# Fitting a minibinder to a DUF1579 protein

The target is a bacterial DUF1579 domain-containing protein: MHAEPLPEHQWLNRLVGSWRSEASAQMGPNEPPIKLEGTESFRSVGGVWFIGEGTGQMPGGDPTQTIMSLGYDGRQGRYVGTFLGSMMHEIWIYVGSLDAARQKLVLDTTGPNFEQDGMAQYQDIIEFISDDHRTLSSQILDKEGVWQPFMTAHYYRTA

The starting design is an 89-residue, four-helix minibinder: MFHAYLFEYLLEEISKPGSSDEKEQREEIKELRKLIGDALKAKVTAEDAAELHDEASAKYEANPSSENLKDLIEASFQYAFIQIKKLNQ

This is the structural model for those sequences.
């Protein structure tokens, strides 16, 4: 017995494969960027769930491990998923939608704010630049109702 | 999600040469989280963010006190956030 994949599941299948990742933060106008490098391997579970296992490291730091799960709930008409990792106790729960151009998947979630004195609304956005290049961007909703971007990572297919 | 990884890692790296007292270390991390949150909320131009970073850097280099380090940390994150915001415009 198996569930039949929908076009929305087929869009997620674009993630399947092996990727290297990089992100950087420029901490001053004359400072070299701090670089975060990693990997991510996505696999399909029956064509309806997609599991990404990632690693990350900074110079001199211990490796980290992550799991991202993504699916599509055909009854409710929405993308769903989770994010968890070795650096935190929280699991993040996604509810998301794909844009009209079918290039950006916007994943809504909630969790602790940066101060860890309350909760905030976040978005993680997966965008395909090409079949072999995608970005993951993160933004937080401030108290004035404006989305504030704070991270962008690039993923390049290696297999 | 991924932001939690990035900032937790940076906070831990900044705090590694810190206190051996666990209670004092936890209070230091709380203060650093507030500085990063304040940096994200700052309403400054990209030019002002660069100036503020260079001023804090010069002060810390001249006098590497805890207070000057905290000012440099806040200015550094503020600069980084302003650069990311520009890329997403």
């Amino acid at each position: 017995m198996h569930a039949e994949p929908l076009p929305e599941h087929q869009w997620l299948n674009r993630l399947v494969g092996s990727w290297r990742s990089e992100a950087s933060a420029q901490m001053g106008p004359n400072e070299p960027p701090i670089k975060l490098e990693g990997t991510e391997s996505f696999r399909s579970v029956g064509g309806v769930w997609f599991i990404g296992e990632g690693t990350g490291q900074m110079p001199g730091g211990d490796p980290t491990q992550t799991i991202m799960s993504l699916g599509y709930d055909g009854r409710q008409g929405r993308y769903v998923g989770t994010f968890l990792g070795s650096m935190m106790h929280e699991i993040w729960i996604y509810v998301g939608s794909l844009d009209a151009a079918r290039q950006k998947l916007v994943l809504d979630t909630t969790g602790p704010n940066f101060e860890q004195d309350g909760m905030a609304q976040y978005q993680d956005i997966i965008e395909f630049i090409s079949d072999d290049h995608r970005t993951l961007s993160s933004q937080i909703l401030d108290k004035e109702g404006v989305w504030q971007p704070f991270m962008t990572a690039h993923y390049y297919r290696t297999a | 999600m991924f932001h939690a990884y990035l900032f937790e890692y940076l906070l831990e790296e900044i705090s590694k040469p810190g206190s051996s007292d666990e209670k004092e270390q936890r209070e230091e991390i709380k203060e650093l989280r507030k500085l990063i949150g304040d940096a994200l909320k700052a309403k400054v131009t990209a030019e002002d963010a660069a100036e503020l970073h260079d001023e804090a850097s010069a002060k810390y280099e001249a006098n590497p006190s805890s207070e000057n380090l905290k000012d440099l940390i806040e200015a550094s994150f503020q600069y980084a956030f302003i650069q990311i915001k520009k890329l997403n415009q």

The site combines hydrophobic strand residues, including target Leu36, Phe83, Trp92, Phe150 and Met151, with loops carrying target Met27 and Phe114. All structures and mutation effects here come from computational predictions, not measurements. Each trial mutates the baseline, the best binder so far.

## Where helices meet strands and loops

Q: Are His3Phe, Tyr79Thr and Ile84Tyr together a help, a hindrance or neither?

A: A large predicted hindrance. Binder position 3 trades target Tyr122 and Phe150 for Met151, and the smaller Thr79 loses target Gln26 and Pro29. Binder Tyr84 gains a hydrogen bond to the backbone of target Ser24, apparently too little compensation.

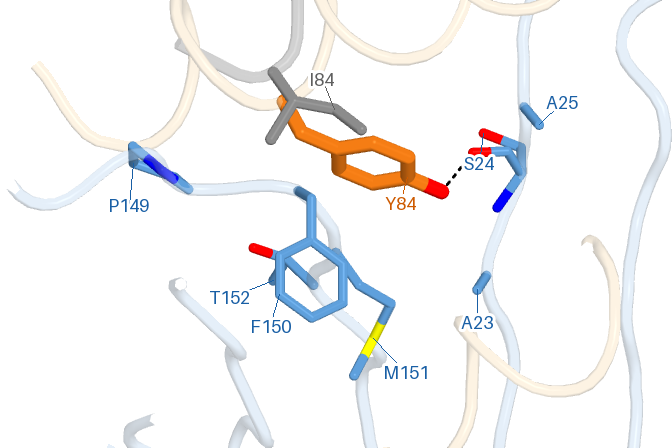
Ile84Tyr, old side chain gray and new orange, with target Ser24, Phe150 and Met151 in blue. Here and below, any dashes link polar atoms that lie close in one sampled model; some don't hold up in repeat predictions, and the text doesn't count them.

Q: In what direction, if any, does Leu40Val move binding?

A: Upward, by prediction, and it joins the baseline. Both side chains touch target Phe114. Binder Lys43 gains a salt bridge to target Asp142, while binder Phe81 leaves target Phe114. The shorter valine may let its neighbors settle differently.

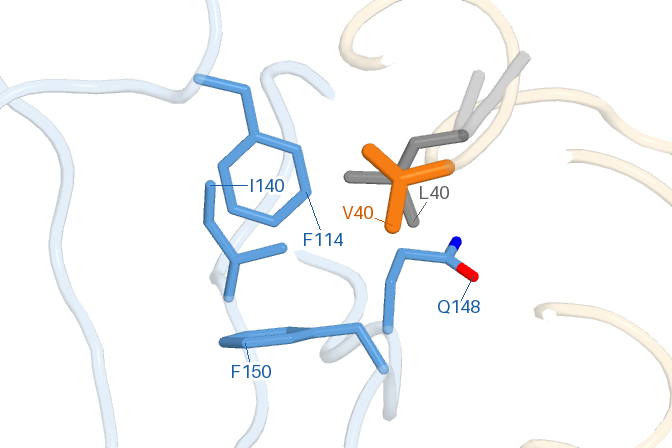
Leu40Val beside target Phe114, Ile140 and Phe150.

Q: Would adopting Leu6Arg and Ala50Leu improve the baseline?

A: No, a major predicted setback, with no reliable placement on the target. Binder Leu6 lies against target Leu36 and Met151, where a charge is probably unwelcome, though enlarging binder Ala50 beside target Pro29 could also contribute.

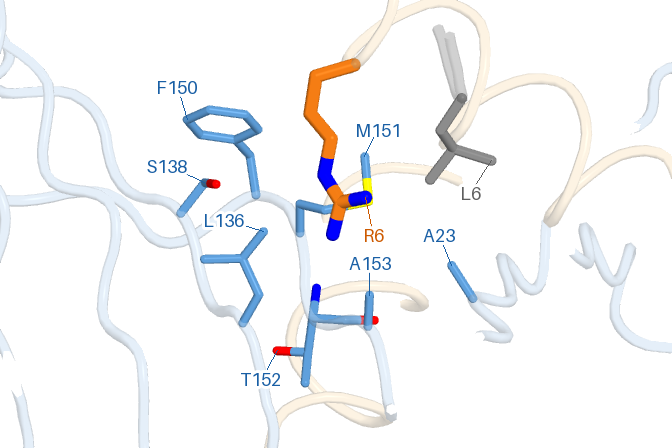
Leu6Arg, overlaid on the baseline pose, near target Leu136, Phe150 and Met151.

Q: Does a variant with Arg33Gln, Ala80Arg and Phe81Leu gain or lose affinity?

A: It loses much of its predicted affinity. Binder Arg33 rests against target Glu115 and Gln116, whereas glutamine only grazes that loop. Binder Arg80 touches target Ala25 and Met27 but lacks alanine's backbone hydrogen bond to target Gln26. Binder Leu81 retains target Phe150.

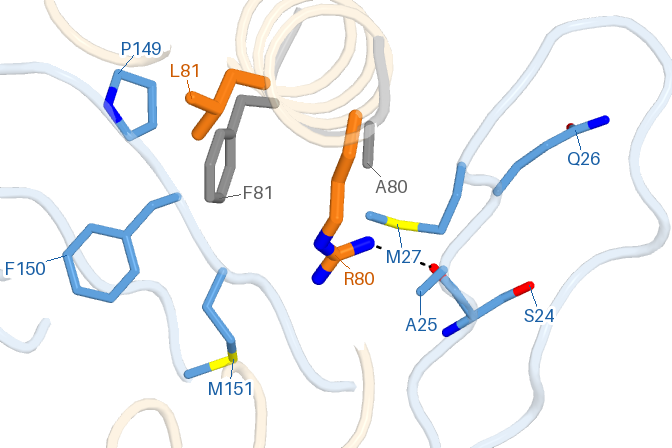
Ala80Arg and Phe81Leu near target Ala25, Gln26, Met27 and Phe150.

## Helix 1 and the surrounding contacts

Q: What is the verdict on Ala4Leu, Leu6Phe and Ser57Lys?

A: A predicted help, and all three carry forward. Binder position 4 moves from target Met87 to Trp92 and Phe114. Binder Phe6 keeps target Leu36 and Met151 and adds Ile34 and Met58, while binder Lys57 forms a new salt bridge with target Glu31. Fuller hydrophobic packing, charge pairing or both could be responsible.

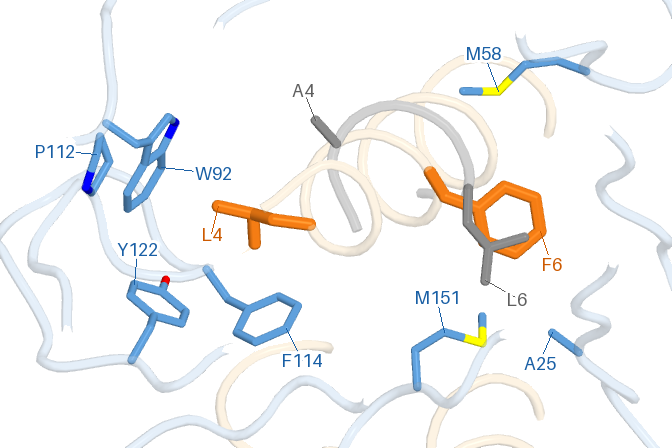
Leu6Phe and Ala4Leu among target Met58, Trp92, Phe114 and Met151.

Q: Which way do Phe2Leu, Tyr5Phe and Leu10Tyr move binding?

A: Downward, as modelled. Binder Leu2 keeps only target Phe83 from a broad patch. Without its hydroxyl, binder position 5 loses hydrogen bonds to target Glu90 and Trp92. These losses may outweigh binder Tyr10 reaching target Met27.

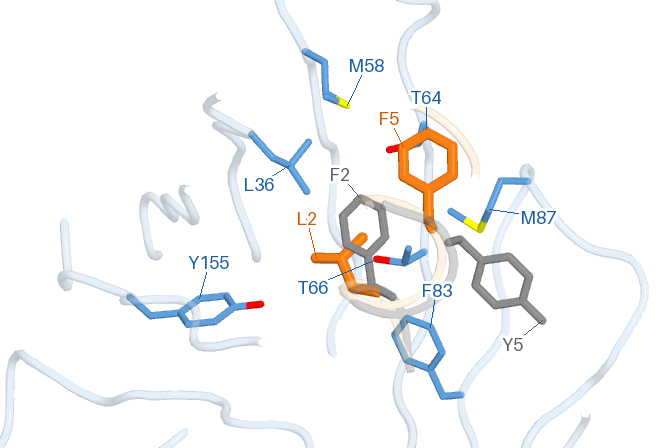
Phe2Leu and Tyr5Phe near target Leu36, Phe83 and Met87.

Q: Would switching to Glu8Trp, Ala50Arg and Asn88Leu be an improvement?

A: No, a severe predicted setback, leaving the binding arrangement uncertain. The mutations replace side chains that hydrogen-bond to target Gln116 and Thr152, and put bulk beside target Pro29. Any of these could matter.

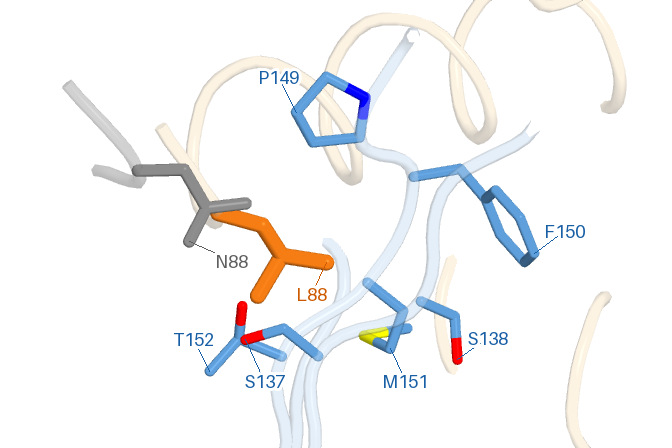
Asn88Leu, overlaid on the baseline pose, near target Pro149 and Thr152.

Q: Do Lys41Phe and Ile84Val bring a gain or a loss in affinity?

A: A predicted gain, so both enter the baseline. Binder position 41 gives up a salt bridge to target Glu115 and lays its new ring against target Ile140, Asp142 and Gln148. Binder Val84 keeps target Phe150 and Met151 and adds Pro149. The extra packing may repay the lost charge pair.

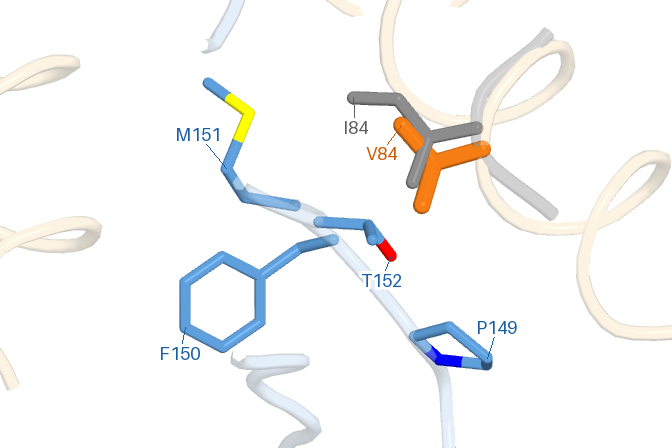
Ile84Val beside target Pro149, Phe150 and Met151.

## The patch around target Phe83

Q: Do Phe2Glu and Ala42Ser help, hinder or neither?

A: Neither, really: predicted binding is about level, and the baseline stays. Binder Glu2 retains target Leu36 and Phe83 but loses Met58, Thr64, Thr66 and Met87. Binder position 42 makes no consistent contact before or after.

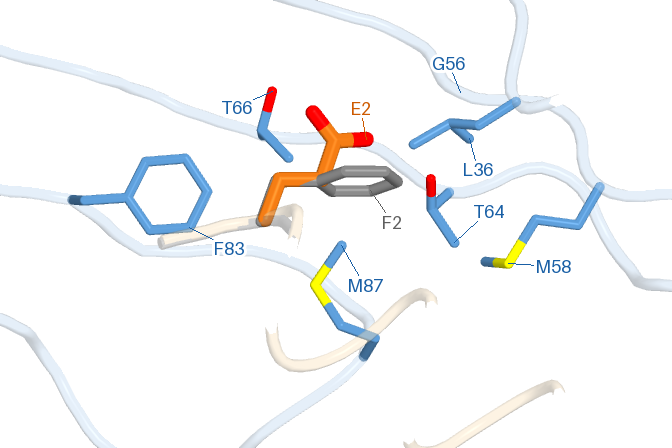
Phe2Glu near target Leu36, Met58 and Phe83.

Q: Where does Phe2Glu alone send binding?

A: Sharply downward in the prediction, with no dependable bound arrangement. A charge on this largely hydrophobic patch might be costly, but the previous trial tolerates it, and the contacts do not explain the difference.

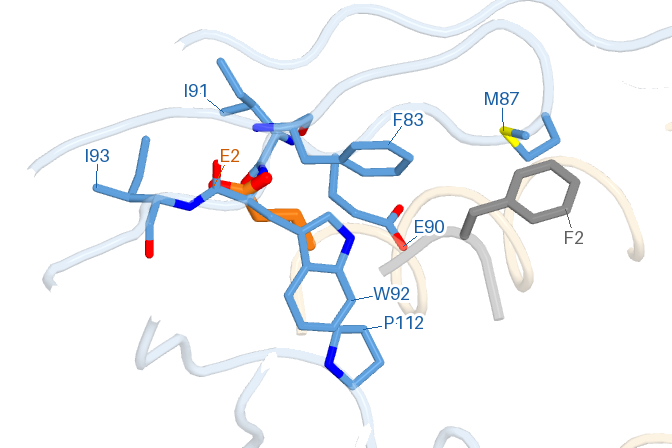
Phe2Glu, overlaid on the baseline pose, near target Phe83, Met87 and Trp92.

Q: Would Phe2Tyr with Phe6Leu improve on the baseline?

A: No, it is a lateral change in predicted binding and is not kept. Binder Tyr2 hydrogen-bonds to target Thr64 but loses Leu36 and Met58, while binder Leu6 loses target Ala25 and Met151. The effects may cancel, or each may be small.

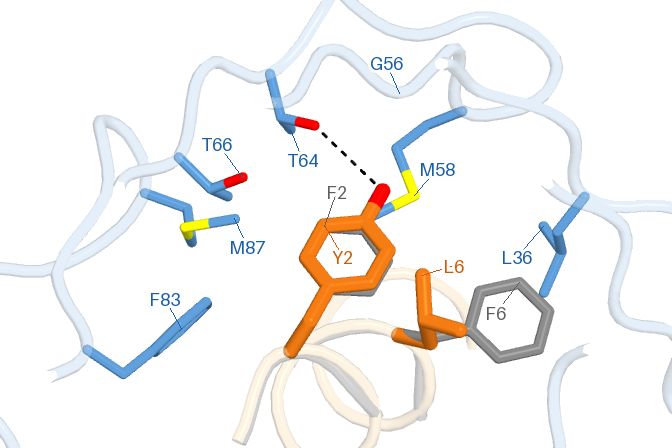
Phe2Tyr and Phe6Leu near target Leu36, Met58, Thr64 and Phe83.

Q: Does pairing Phe2Glu with Ser15Ala raise or lower affinity?

A: It lowers predicted affinity greatly. Binder Glu2 only brushes target Phe83 and Tyr155, and its neighbors lose contacts, including binder Leu4 with target Trp92. Helix 1 seems to loosen, though neither residue at binder position 15 steadily touches the target.

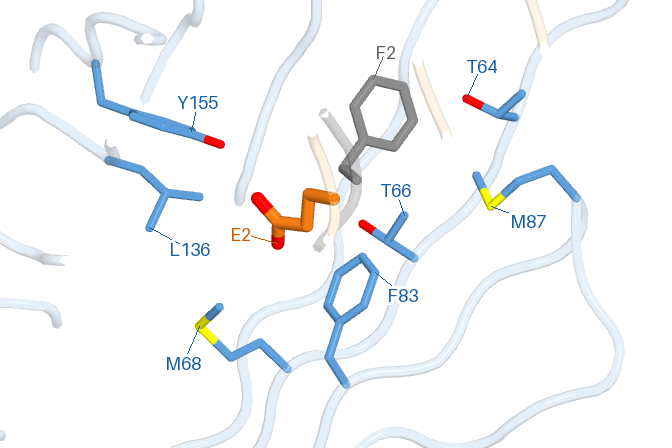
Phe2Glu near target Thr66, Phe83 and Tyr155.

Q: Are Phe2Glu, Pro17Glu and Ser20Asp a help or a hindrance?

A: A predicted help, and all three are kept. Binder Glu2 touches target Leu36 and Phe83, and binder Asn88 regains a hydrogen bond to target Thr152. Binder positions 17 and 20 have no steady target contact. Replacing a helical proline might stabilize helix 1, but no trial isolates that, and the contacts leave the gain largely unexplained.

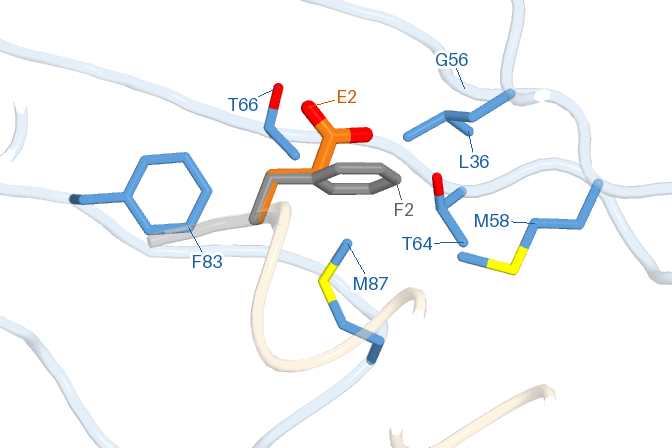
Phe2Glu amid target Leu36, Thr64, Phe83 and Met87.

## The polar contacts

Q: In what direction do Arg33Gln, Lys57Glu and Tyr79Leu move binding?

A: Steeply downward, as computed, with no trustworthy placement. Lys57Glu reverses the charge facing target Glu31, probably turning attraction into repulsion. The other mutations alter side chains lying against the target's Glu115 and Pro29 loops, so the blame may be shared.

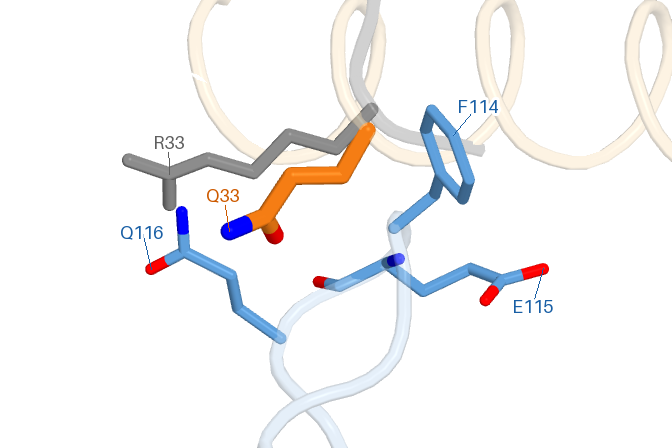
Arg33Gln, overlaid on the baseline pose, near target Phe114, Glu115 and Gln116.

Q: Would swapping in Arg33Lys and Asn88Gln improve the design?

A: No, a predicted setback. Binder Lys33 keeps arginine's partners and adds a hydrogen bond to target Gln116. However, the longer Gln88 loses the hydrogen bond to target Thr152, and binder Phe7 leaves target Phe114. Similar chemistry apparently does not guarantee a similar fit.

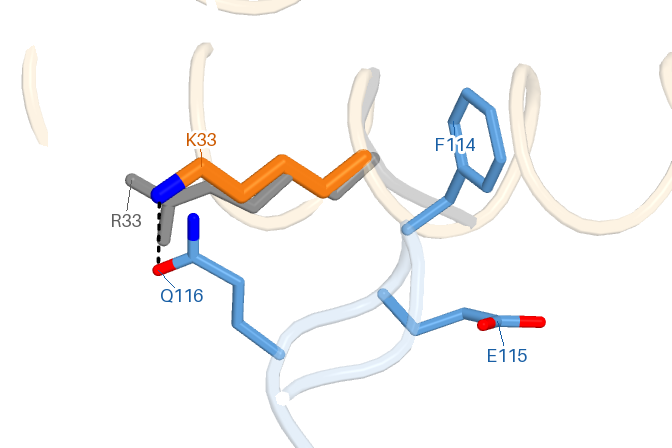
Arg33Lys beside target Phe114, Glu115 and Gln116.

## The whole interface

The best design combines Phe2Glu, Ala4Leu, Leu6Phe, Pro17Glu, Ser20Asp, Leu40Val, Lys41Phe, Ser57Lys and Ile84Val. It is predicted to bind far better than the start, with a confidently modelled interface.

Its sequence is: MEHLYFFEYLLEEISKEGSDDEKEQREEIKELRKLIGDAVFAKVTAEDAAELHDEAKAKYEANPSSENLKDLIEASFQYAFIQVKKLNQ

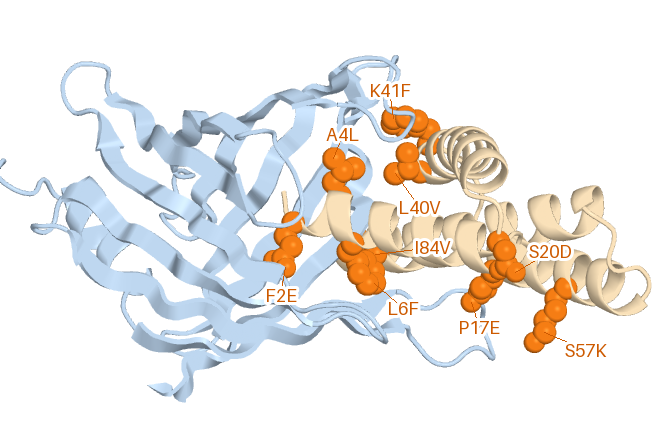
The final complex, target pale blue and binder pale orange, with side chains changed from the start as orange spheres.

The predictions favor a hydrophobic, aromatic face on helix 1: binder Leu4 and Tyr5 at target Trp92, and binder Phe6 and Phe7 at target Met151. Elsewhere on the binder, they favor compact valines at 40 and 84 and a ring at 41, though only Leu40Val shows its benefit alone. Around this packing, the preferred design places binder Arg33 by target Glu115, binder Lys57 by target Glu31, and binder Asn88 by target Thr152.

Combinations that charge binder position 6, enlarge Ala50, shrink Tyr79 or make position 57 acidic are predicted to fare poorly. Glutamate at binder position 2 also calls for caution: it is strongly disfavored alone and comes out ahead only alongside Pro17Glu and Ser20Asp.